Mutating a minibinder against a Citrobacter LuxR-type protein

The target is an HTH luxR-type domain-containing protein from Citrobacter.

Target sequence: MNISIRCDDNMYKLGLIALLREIFSLEMAQQTLSIQNFDSKNRATDDVMILMLSPGEHYLCHSEFFTRSPGLIVGLIDRAHIPARGEVPSCINHIVFIPHDTPASQMRTVIKHHWSLAKNANLTNKGRSCLGCPHKTFTAQQHQLIRLLLSGLTSKQIGLHMHICQKTVLAHRRALMNKFRLRSDCELLQFLIAAQEKRVFSAEKPAASEETIARPVAPDAELYLIPVSCR

Starting binder sequence: MSLEEKFKEGGFSPFYGYLFEKFVKEVKEKNISISTEEELEKAFLKYAKEFGKVTEKSKKKIKEIAAAVPDEFFEVLKQ

Co-folded model of the target and the binder:
Amino acid sequence: MNISIRCDDNMYKLGLIALLREIFSLEMAQQTLSIQNFDSKNRATDDVMILMLSPGEHYLCHSEFFTRSPGLIVGLIDRAHIPARGEVPSCINHIVFIPHDTPASQMRTVIKHHWSLAKNANLTNKGRSCLGCPHKTFTAQQHQLIRLLLSGLTSKQIGLHMHICQKTVLAHRRALMNKFRLRSDCELLQFLIAAQEKRVFSAEKPAASEETIARPVAPDAELYLIPVSCR
Amino acid sequence: MSLEEKFKEGGFSPFYGYLFEKFVKEVKEKNISISTEEELEKAFLKYAKEFGKVTEKSKKKIKEIAAAVPDEFFEVLKQ
Repeated sequence: MNISIRCDDNMYKLGLIALLREIFSLEMAQQTLSIQNFDSKNRATDDVMILMLSPGEHYLCHSEFFTRSPGLIVGLIDRAHIPARGEVPSCINHIVFIPHDTPASQMRTVIKHHWSLAKNANLTNKGRSCLGCPHKTFTAQQHQLIRLLLSGLTSKQIGLHMHICQKTVLAHRRALMNKFRLRSDCELLQFLIAAQEKRVFSAEKPAASEETIARPVAPDAELYLIPVSCR
Repeated sequence: MSLEEKFKEGGFSPFYGYLFEKFVKEVKEKNISISTEEELEKAFLKYAKEFGKVTEKSKKKIKEIAAAVPDEFFEVLKQ
């Protein structure tokens, strides 16, 4: 049995490893349990995938949510960010969301239950399609805003770069946060980093559904132009 | 009351309490003595290193968790 974990909290990950060994060692009388870090390049034969999700990350369409084997995908997420059923992208339609503040006994029960369902239903990745998929995308202006935010520019500097006033930058930033239900600057930063990392993992995605994500190669010197009036 | 419940009362994820319960069992099996927050932090860091590279984010989290451990936890370590 092969399990992959994507989690950047090493303490939480240690607890997950211990819990998964308890869940699956009793069902596998002969020890063929392999628990590894998630590697998007080695996607063959994962039985269980555990993903620690950043706020808003689950609204994106990314290949790391696809599997080629019948399996369980568990999304560990902040309780406030669990999506409504109709908001789940087609690429992760069978994901099980578990709040990361769930007690271990309850998490064990949920994982056992959904693994049993996955085995009995013989779940497949057949019929994955972006047509009619409710995944969220970025406008061209939002892509530009994200690139500049990741470059470390202030809202004033972004306004100079985009030829709009600072108040308009703040309005666009708020609209981006509302679109992904982000509640704070901390959540926005976590989301932007996650979106950037998914673009690295999603380099293998079809171009027809690809989102343009601004990734700075290196911060350029601030471009100073004649001050632009607020519009 | 379990460590999970005590962590929940302190405003932390109860899942860290589960991790601590597993850690206490290992410490007792190896006859390791832990009586201070500083000793606990060092032991957690050593335990985390057995399962891979520890990032600066994880080191900060370990320090926060060790500081949040209820005083009753150290009584459990003596048993």

All structures and binding changes here are computed predictions, not measurements.

The first mutant is P14A/I65K. In the starting binder, P14 in helix 2 rests against target D101 and P103, and I65 in helix 4 touches target M11. Predicted affinity falls, so the starting design remains the running best. Neither new residue holds a steady contact, and binder E4, S13 and Y16 lose their hydrogen bonds to the target. Alanine may offer too little surface, or a charged lysine may suit the nonpolar methionine poorly.

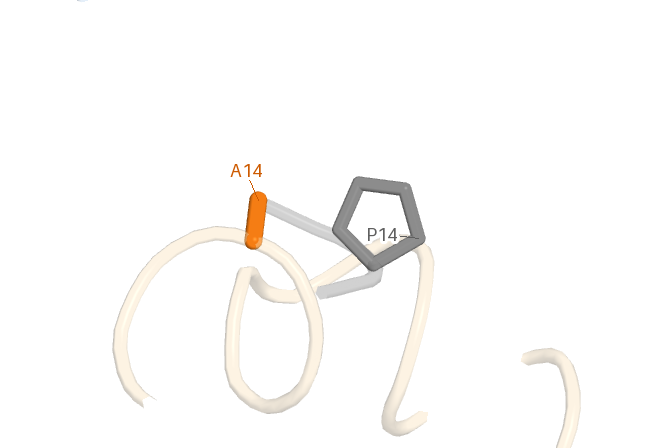
P14A, with the old binder laid onto the new pose, the old side chain gray and the new one orange; target residues, blue in other close-ups, are too distant to be drawn. The close-ups each come from a single predicted structure, whose polar contacts are dashed; only those that persist from model to model count as bonds in the text.

E4Y/S58D changes two binder residues that hydrogen-bond to the target backbone: E4 in helix 1 at A104, and S58 in helix 4 at N10. The mutant is predicted to bind more weakly. Y4 finds no stable partner, while D58 hydrogen-bonds to target N10 and touches M11. Binder S13 and Y16 lose their hydrogen bonds, which suggests that the cost lies partly away from the mutated sites.

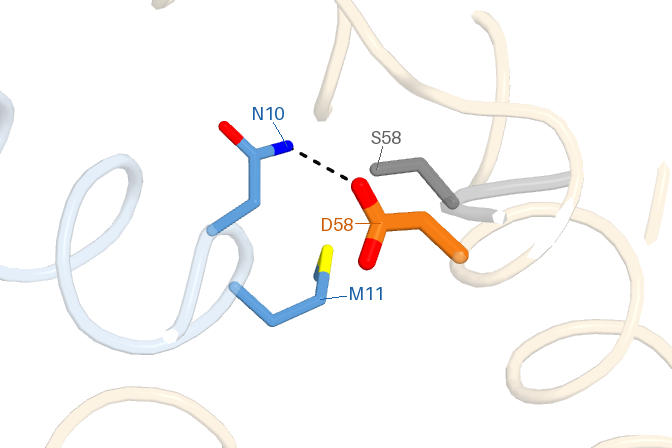
S58D beside target N10 and M11, with the old binder laid onto the new pose.

L19F/S58F introduces two aromatic rings. Binder L19, in helix 2, lies against target M11, L14 and G15, and S58 bonds to target N10. Predicted affinity drops. F19 keeps target L14 and G15 but loses M11, and F58 trades a hydrogen bond for packing against target N10, M11 and L14. The added bulk may disturb how helix 2 sits, since binder S13 and Y18 also lose contacts.

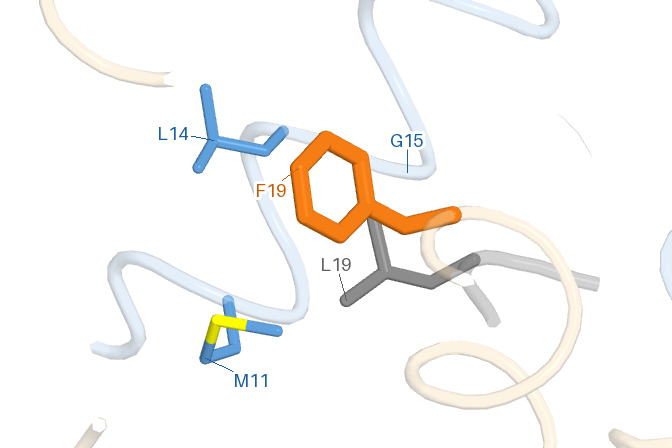
L19F with target M11, L14 and G15.

E4Y/L19P replaces the glutamate bonded to target A104 and the leucine covering target M11, L14 and G15. Predicted affinity falls sharply, and the binder can no longer be placed reliably. Proline lacks the backbone NH that a helix needs, so distortion of helix 2 is a plausible cause.

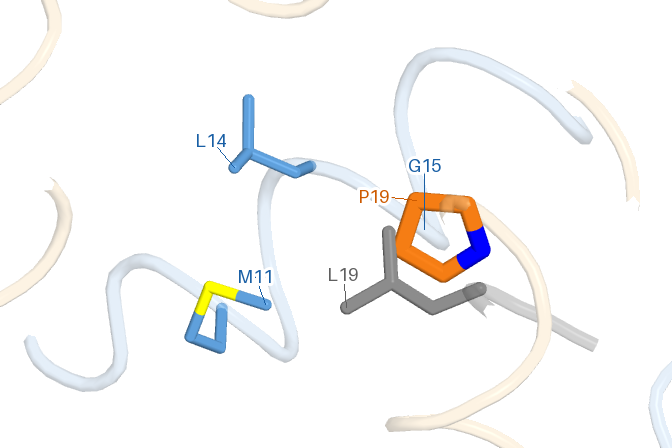
L19P with target M11, L14 and G15.

In L19Y/I65E, both original binder residues touch target M11, and the leucine also reaches L14 and G15. This mutant is predicted to bind far more weakly, with a pose too uncertain to interpret. A bulky ring bearing a hydroxyl, a charged carboxylate, or both may be unsuited to this nonpolar patch.

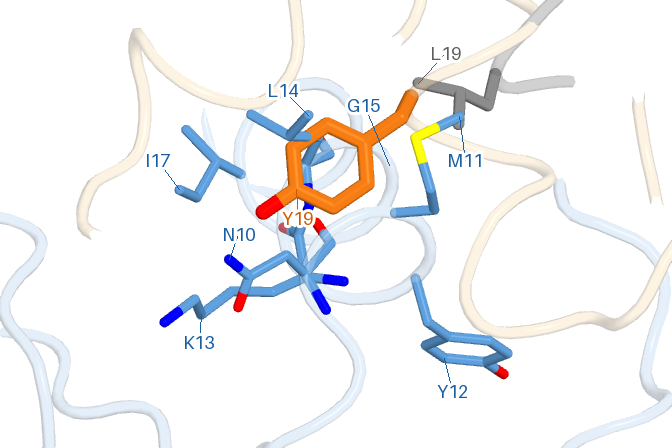
L19Y laid onto the earlier design's pose, near target residues including M11, L14 and G15.

Y47I/K61Y alters Y47 in helix 3, which touches target L14, and K61 in helix 4, which only grazes target D9. Predicted affinity falls, leaving the starting design as the running best. I47 still meets target L14, and Y61 reaches target L225. However, binder K57 loses its salt bridge to target D8, and S58 lets go of target N10. The new contact probably does not repay these losses.

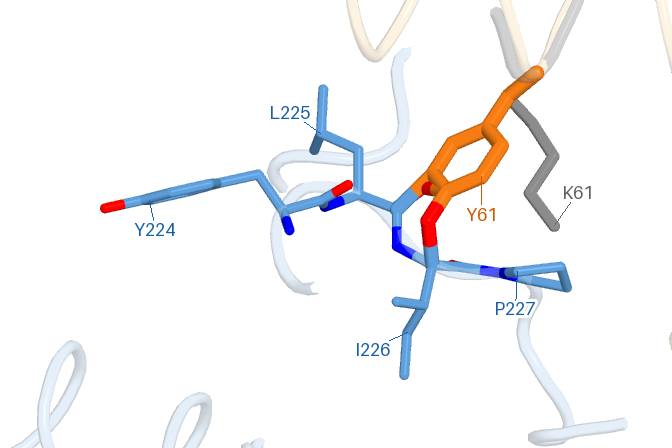
K61Y near target Y224, L225, I226 and P227, with the old binder laid onto the new pose.

E4Y/S13N replaces E4, bonded to the backbone of target A104, and the loop residue S13, bonded to the backbone of target H100. Predicted affinity rises, and this mutant becomes the running best. Y4 now lies against target P103 and N13 against target Y12. In helix 3, the E50 backbone bonds to target R21, and F51 reaches target A18 and R21, although binder Y18 and L19 shed some contacts. A small resettling of the binder may explain the gain, but neither mutation is tested alone.

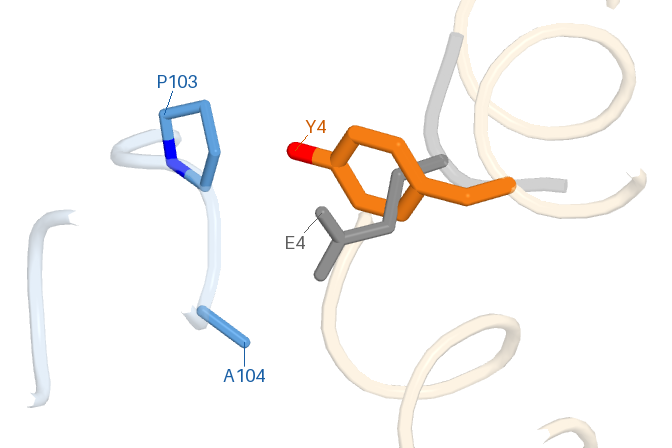
E4Y with target P103 and A104.

Y18F/K22R changes one face of helix 2. In the running best, Y18 touches target L19 and A104 and hydrogen-bonds to target E22, while K22 touches target A18. The mutant is predicted to bind more tightly, and both mutations are carried forward. F18 sits against target A18, L19, E22 and A104. R22 forms a salt bridge with target E22, despite the like charge of target R108 nearby. The pair may divide the work well, with a plain ring covering nonpolar surface and arginine serving the acid.

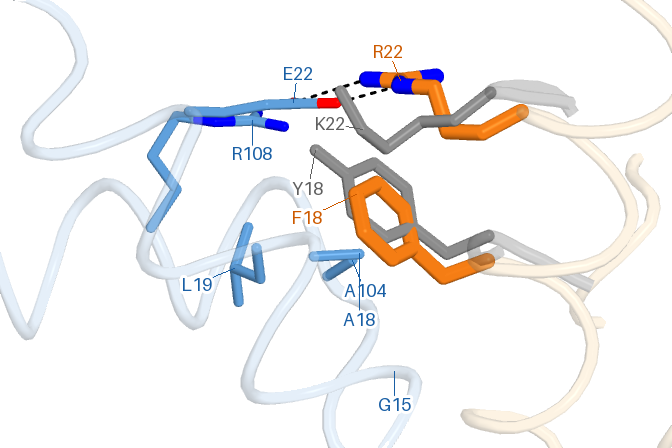
Y18F/K22R among target G15, A18, L19, E22, A104 and R108.

F18G/R22N revisits those positions, replacing the ring on target A18, L19, E22 and A104 and the arginine paired with E22. The result is a large fall in predicted affinity. G18 and N22 hardly reach the target, and a new salt bridge from binder K25 to target E22 does not compensate. Lost packing is a likely cause, and glycine may also loosen the helix.

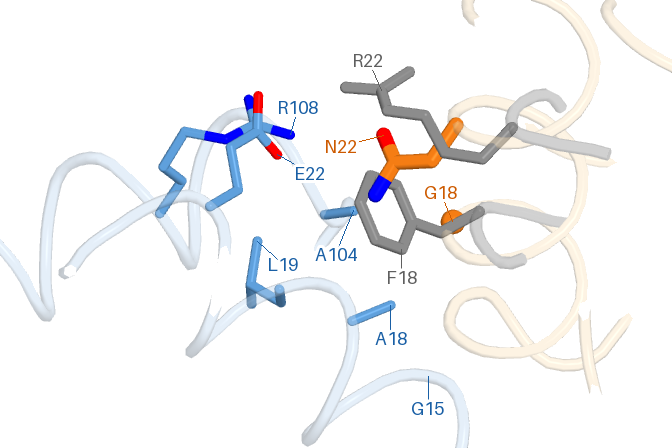
F18G/R22N among target G15, A18, L19, E22, A104 and R108.

Next comes Y4W/L19A. In the running best, Y4 touches target P103 and bonds to the backbone of D101, while binder L19 covers target L14 and G15. Binding is predicted to be much weaker. W4 has no lasting contact, A19 touches only target M11, and binder F18 and F51 both lose target A18. Alanine may be too small to fill leucine's place, though the tryptophan could share the blame.

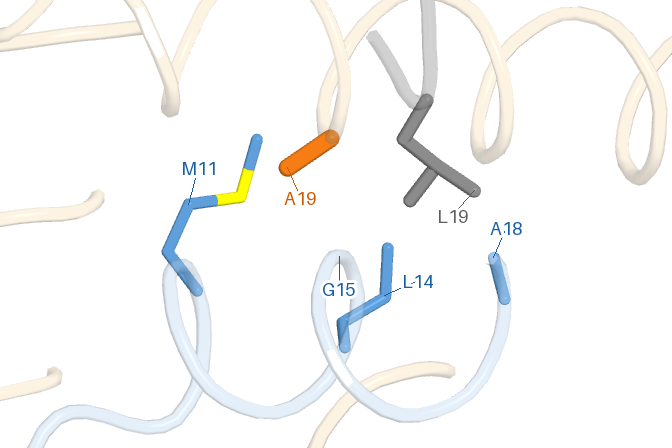
L19A with target M11, L14, G15 and A18.

Y16W/V54D changes Y16 in helix 2, which hydrogen-bonds to target D9 and lies against D9, M11 and Y12, along with the loop residue V54, which skims target N10 and L14. Predicted affinity falls steeply, and no dependable pose emerges. Tryptophan is larger than tyrosine and lacks its hydroxyl, while aspartate would bring a charge near target L14. Either could be responsible.

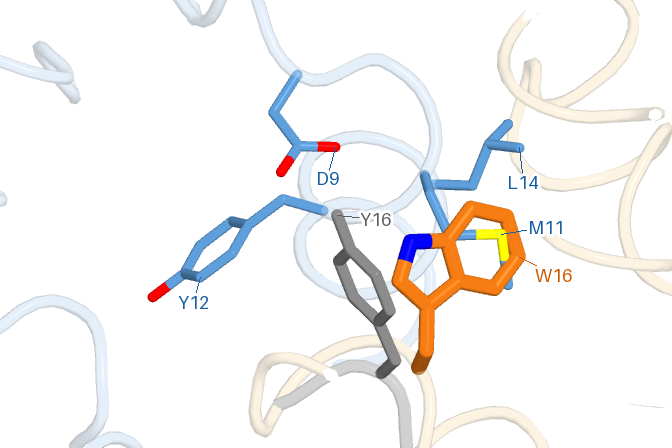
Y16W laid onto the earlier design's pose, with target D9, M11, Y12 and L14.

Y4E/F15M restores the original glutamate in place of the tyrosine on target D101 and P103. It also replaces F15 in helix 2, which nestles among target Y12, G15, L16, L19, A104 and M107. Predicted affinity rises, making this the running best. M15 keeps those partners except A104, E4 makes no steady contact, and N13 gains a hydrogen bond to the backbone of target H100. Flexible methionine may fit this hydrophobic pocket more comfortably than a rigid ring, and the tyrosine at position 4 appears dispensable.

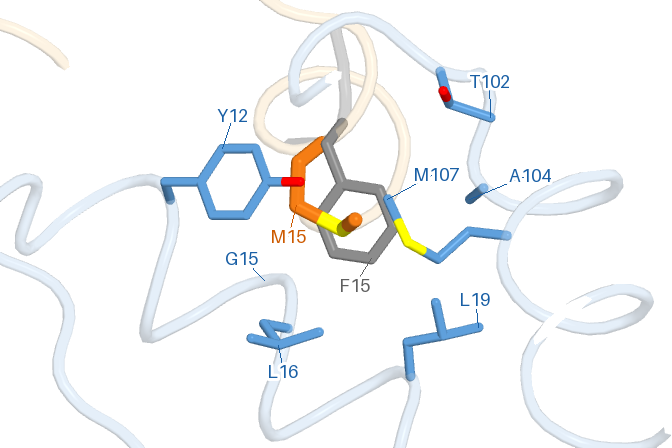
F15M among target Y12, G15, L16, L19, T102, A104 and M107.

N13R/F51K puts positive charges at two sites. Binder N13 touches target Y12 and bonds to H100, and F51 spans target L14, I17, A18 and R21. The mutant is predicted to bind more weakly. R13 forms a salt bridge with target D9 but sits near the positive target R231. K51 only brushes target L14, and binder E50 loses its bond to target R21. The new ion pair probably cannot offset the loss of broad aromatic packing.

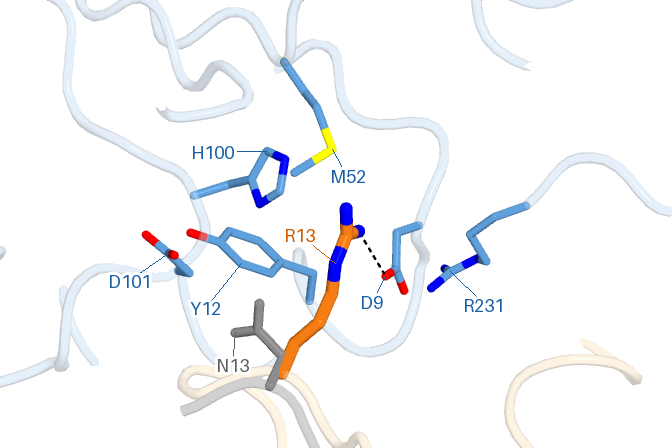
N13R with target D9, Y12, M52, H100, D101 and R231.

M15Q/F51A replaces the methionine in the pocket formed by target Y12, G15, L16, L19 and M107, together with the ring over target L14, I17, A18 and R21. Predicted affinity falls a long way, and the binder's position becomes uncertain. Glutamine is close to methionine in size but polar, and alanine is small, so two hydrophobic anchors are probably weakened at once.

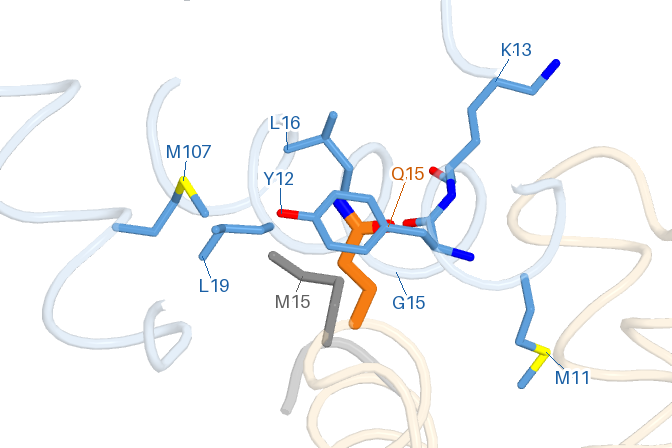
M15Q laid onto the earlier design's pose, near target residues including Y12, G15, L16, L19 and M107.

M15L/T55S changes the same pocket methionine and the loop residue T55, which touches target N10 and hydrogen-bonds to it through both backbone and side chain. Predicted affinity is essentially unchanged, and the running best stays. L15 touches target Y12, L16 and A104, S55 preserves the contacts with target N10, and E4 regains its bond to target A104. Both mutations conserve the side chain's chemistry, which may be why they are tolerated.

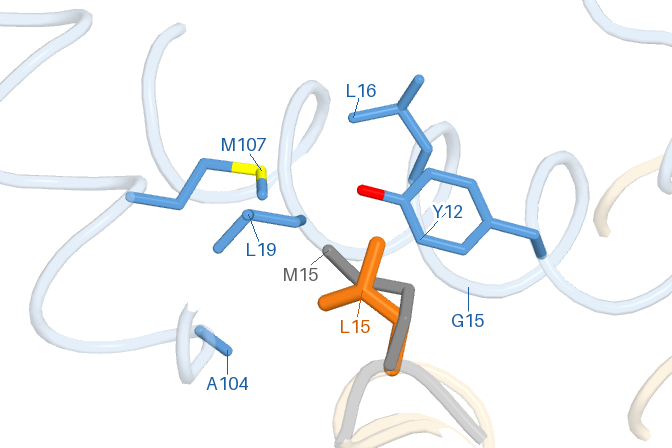
M15L among target Y12, G15, L16, L19, A104 and M107.

The best design overall carries S13N/F15M/Y18F/K22R, with position 4 back at glutamate. It is predicted to bind far more tightly than the starting design, and its interface is modelled with confidence.

Final binder sequence: MSLEEKFKEGGFNPMYGFLFERFVKEVKEKNISISTEEELEKAFLKYAKEFGKVTEKSKKKIKEIAAAVPDEFFEVLKQ

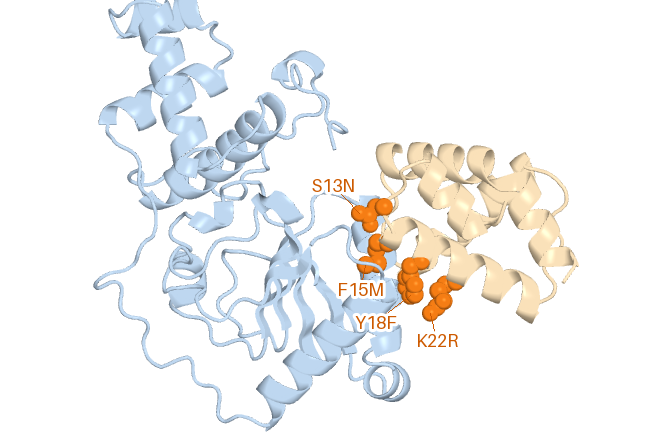
The whole final complex, with the target pale blue, the binder pale orange and the side chains of S13N/F15M/Y18F/K22R as orange spheres.

The predictions favor a binder that lays a nonpolar face of helix 2 along the target helix running from N10 to E22. Because the mutations come in pairs, preferences at single positions are inferences. Binder position 15 suits a hydrophobic side chain such as methionine or leucine, position 16 a tyrosine that bonds to target D9, position 18 a phenylalanine, and position 19 a leucine against target L14 and G15. Binder F51 extends the packing from helix 3, while F44 and I62 cover target M11. Around this core, the predictions favor asparagine at 13, arginine at 22 facing target E22, and small hydroxyl-bearing residues at 55 and 58 that bond to target N10.

They disfavor mutants that put polar or charged groups at the hydrophobic positions 15, 51 and 65, shrink the side chains at 18 and 51, enlarge Y16, or replace binder L19 with an aromatic residue, alanine or proline. A new contact at the edge is unlikely to raise predicted affinity if it costs packing in this core.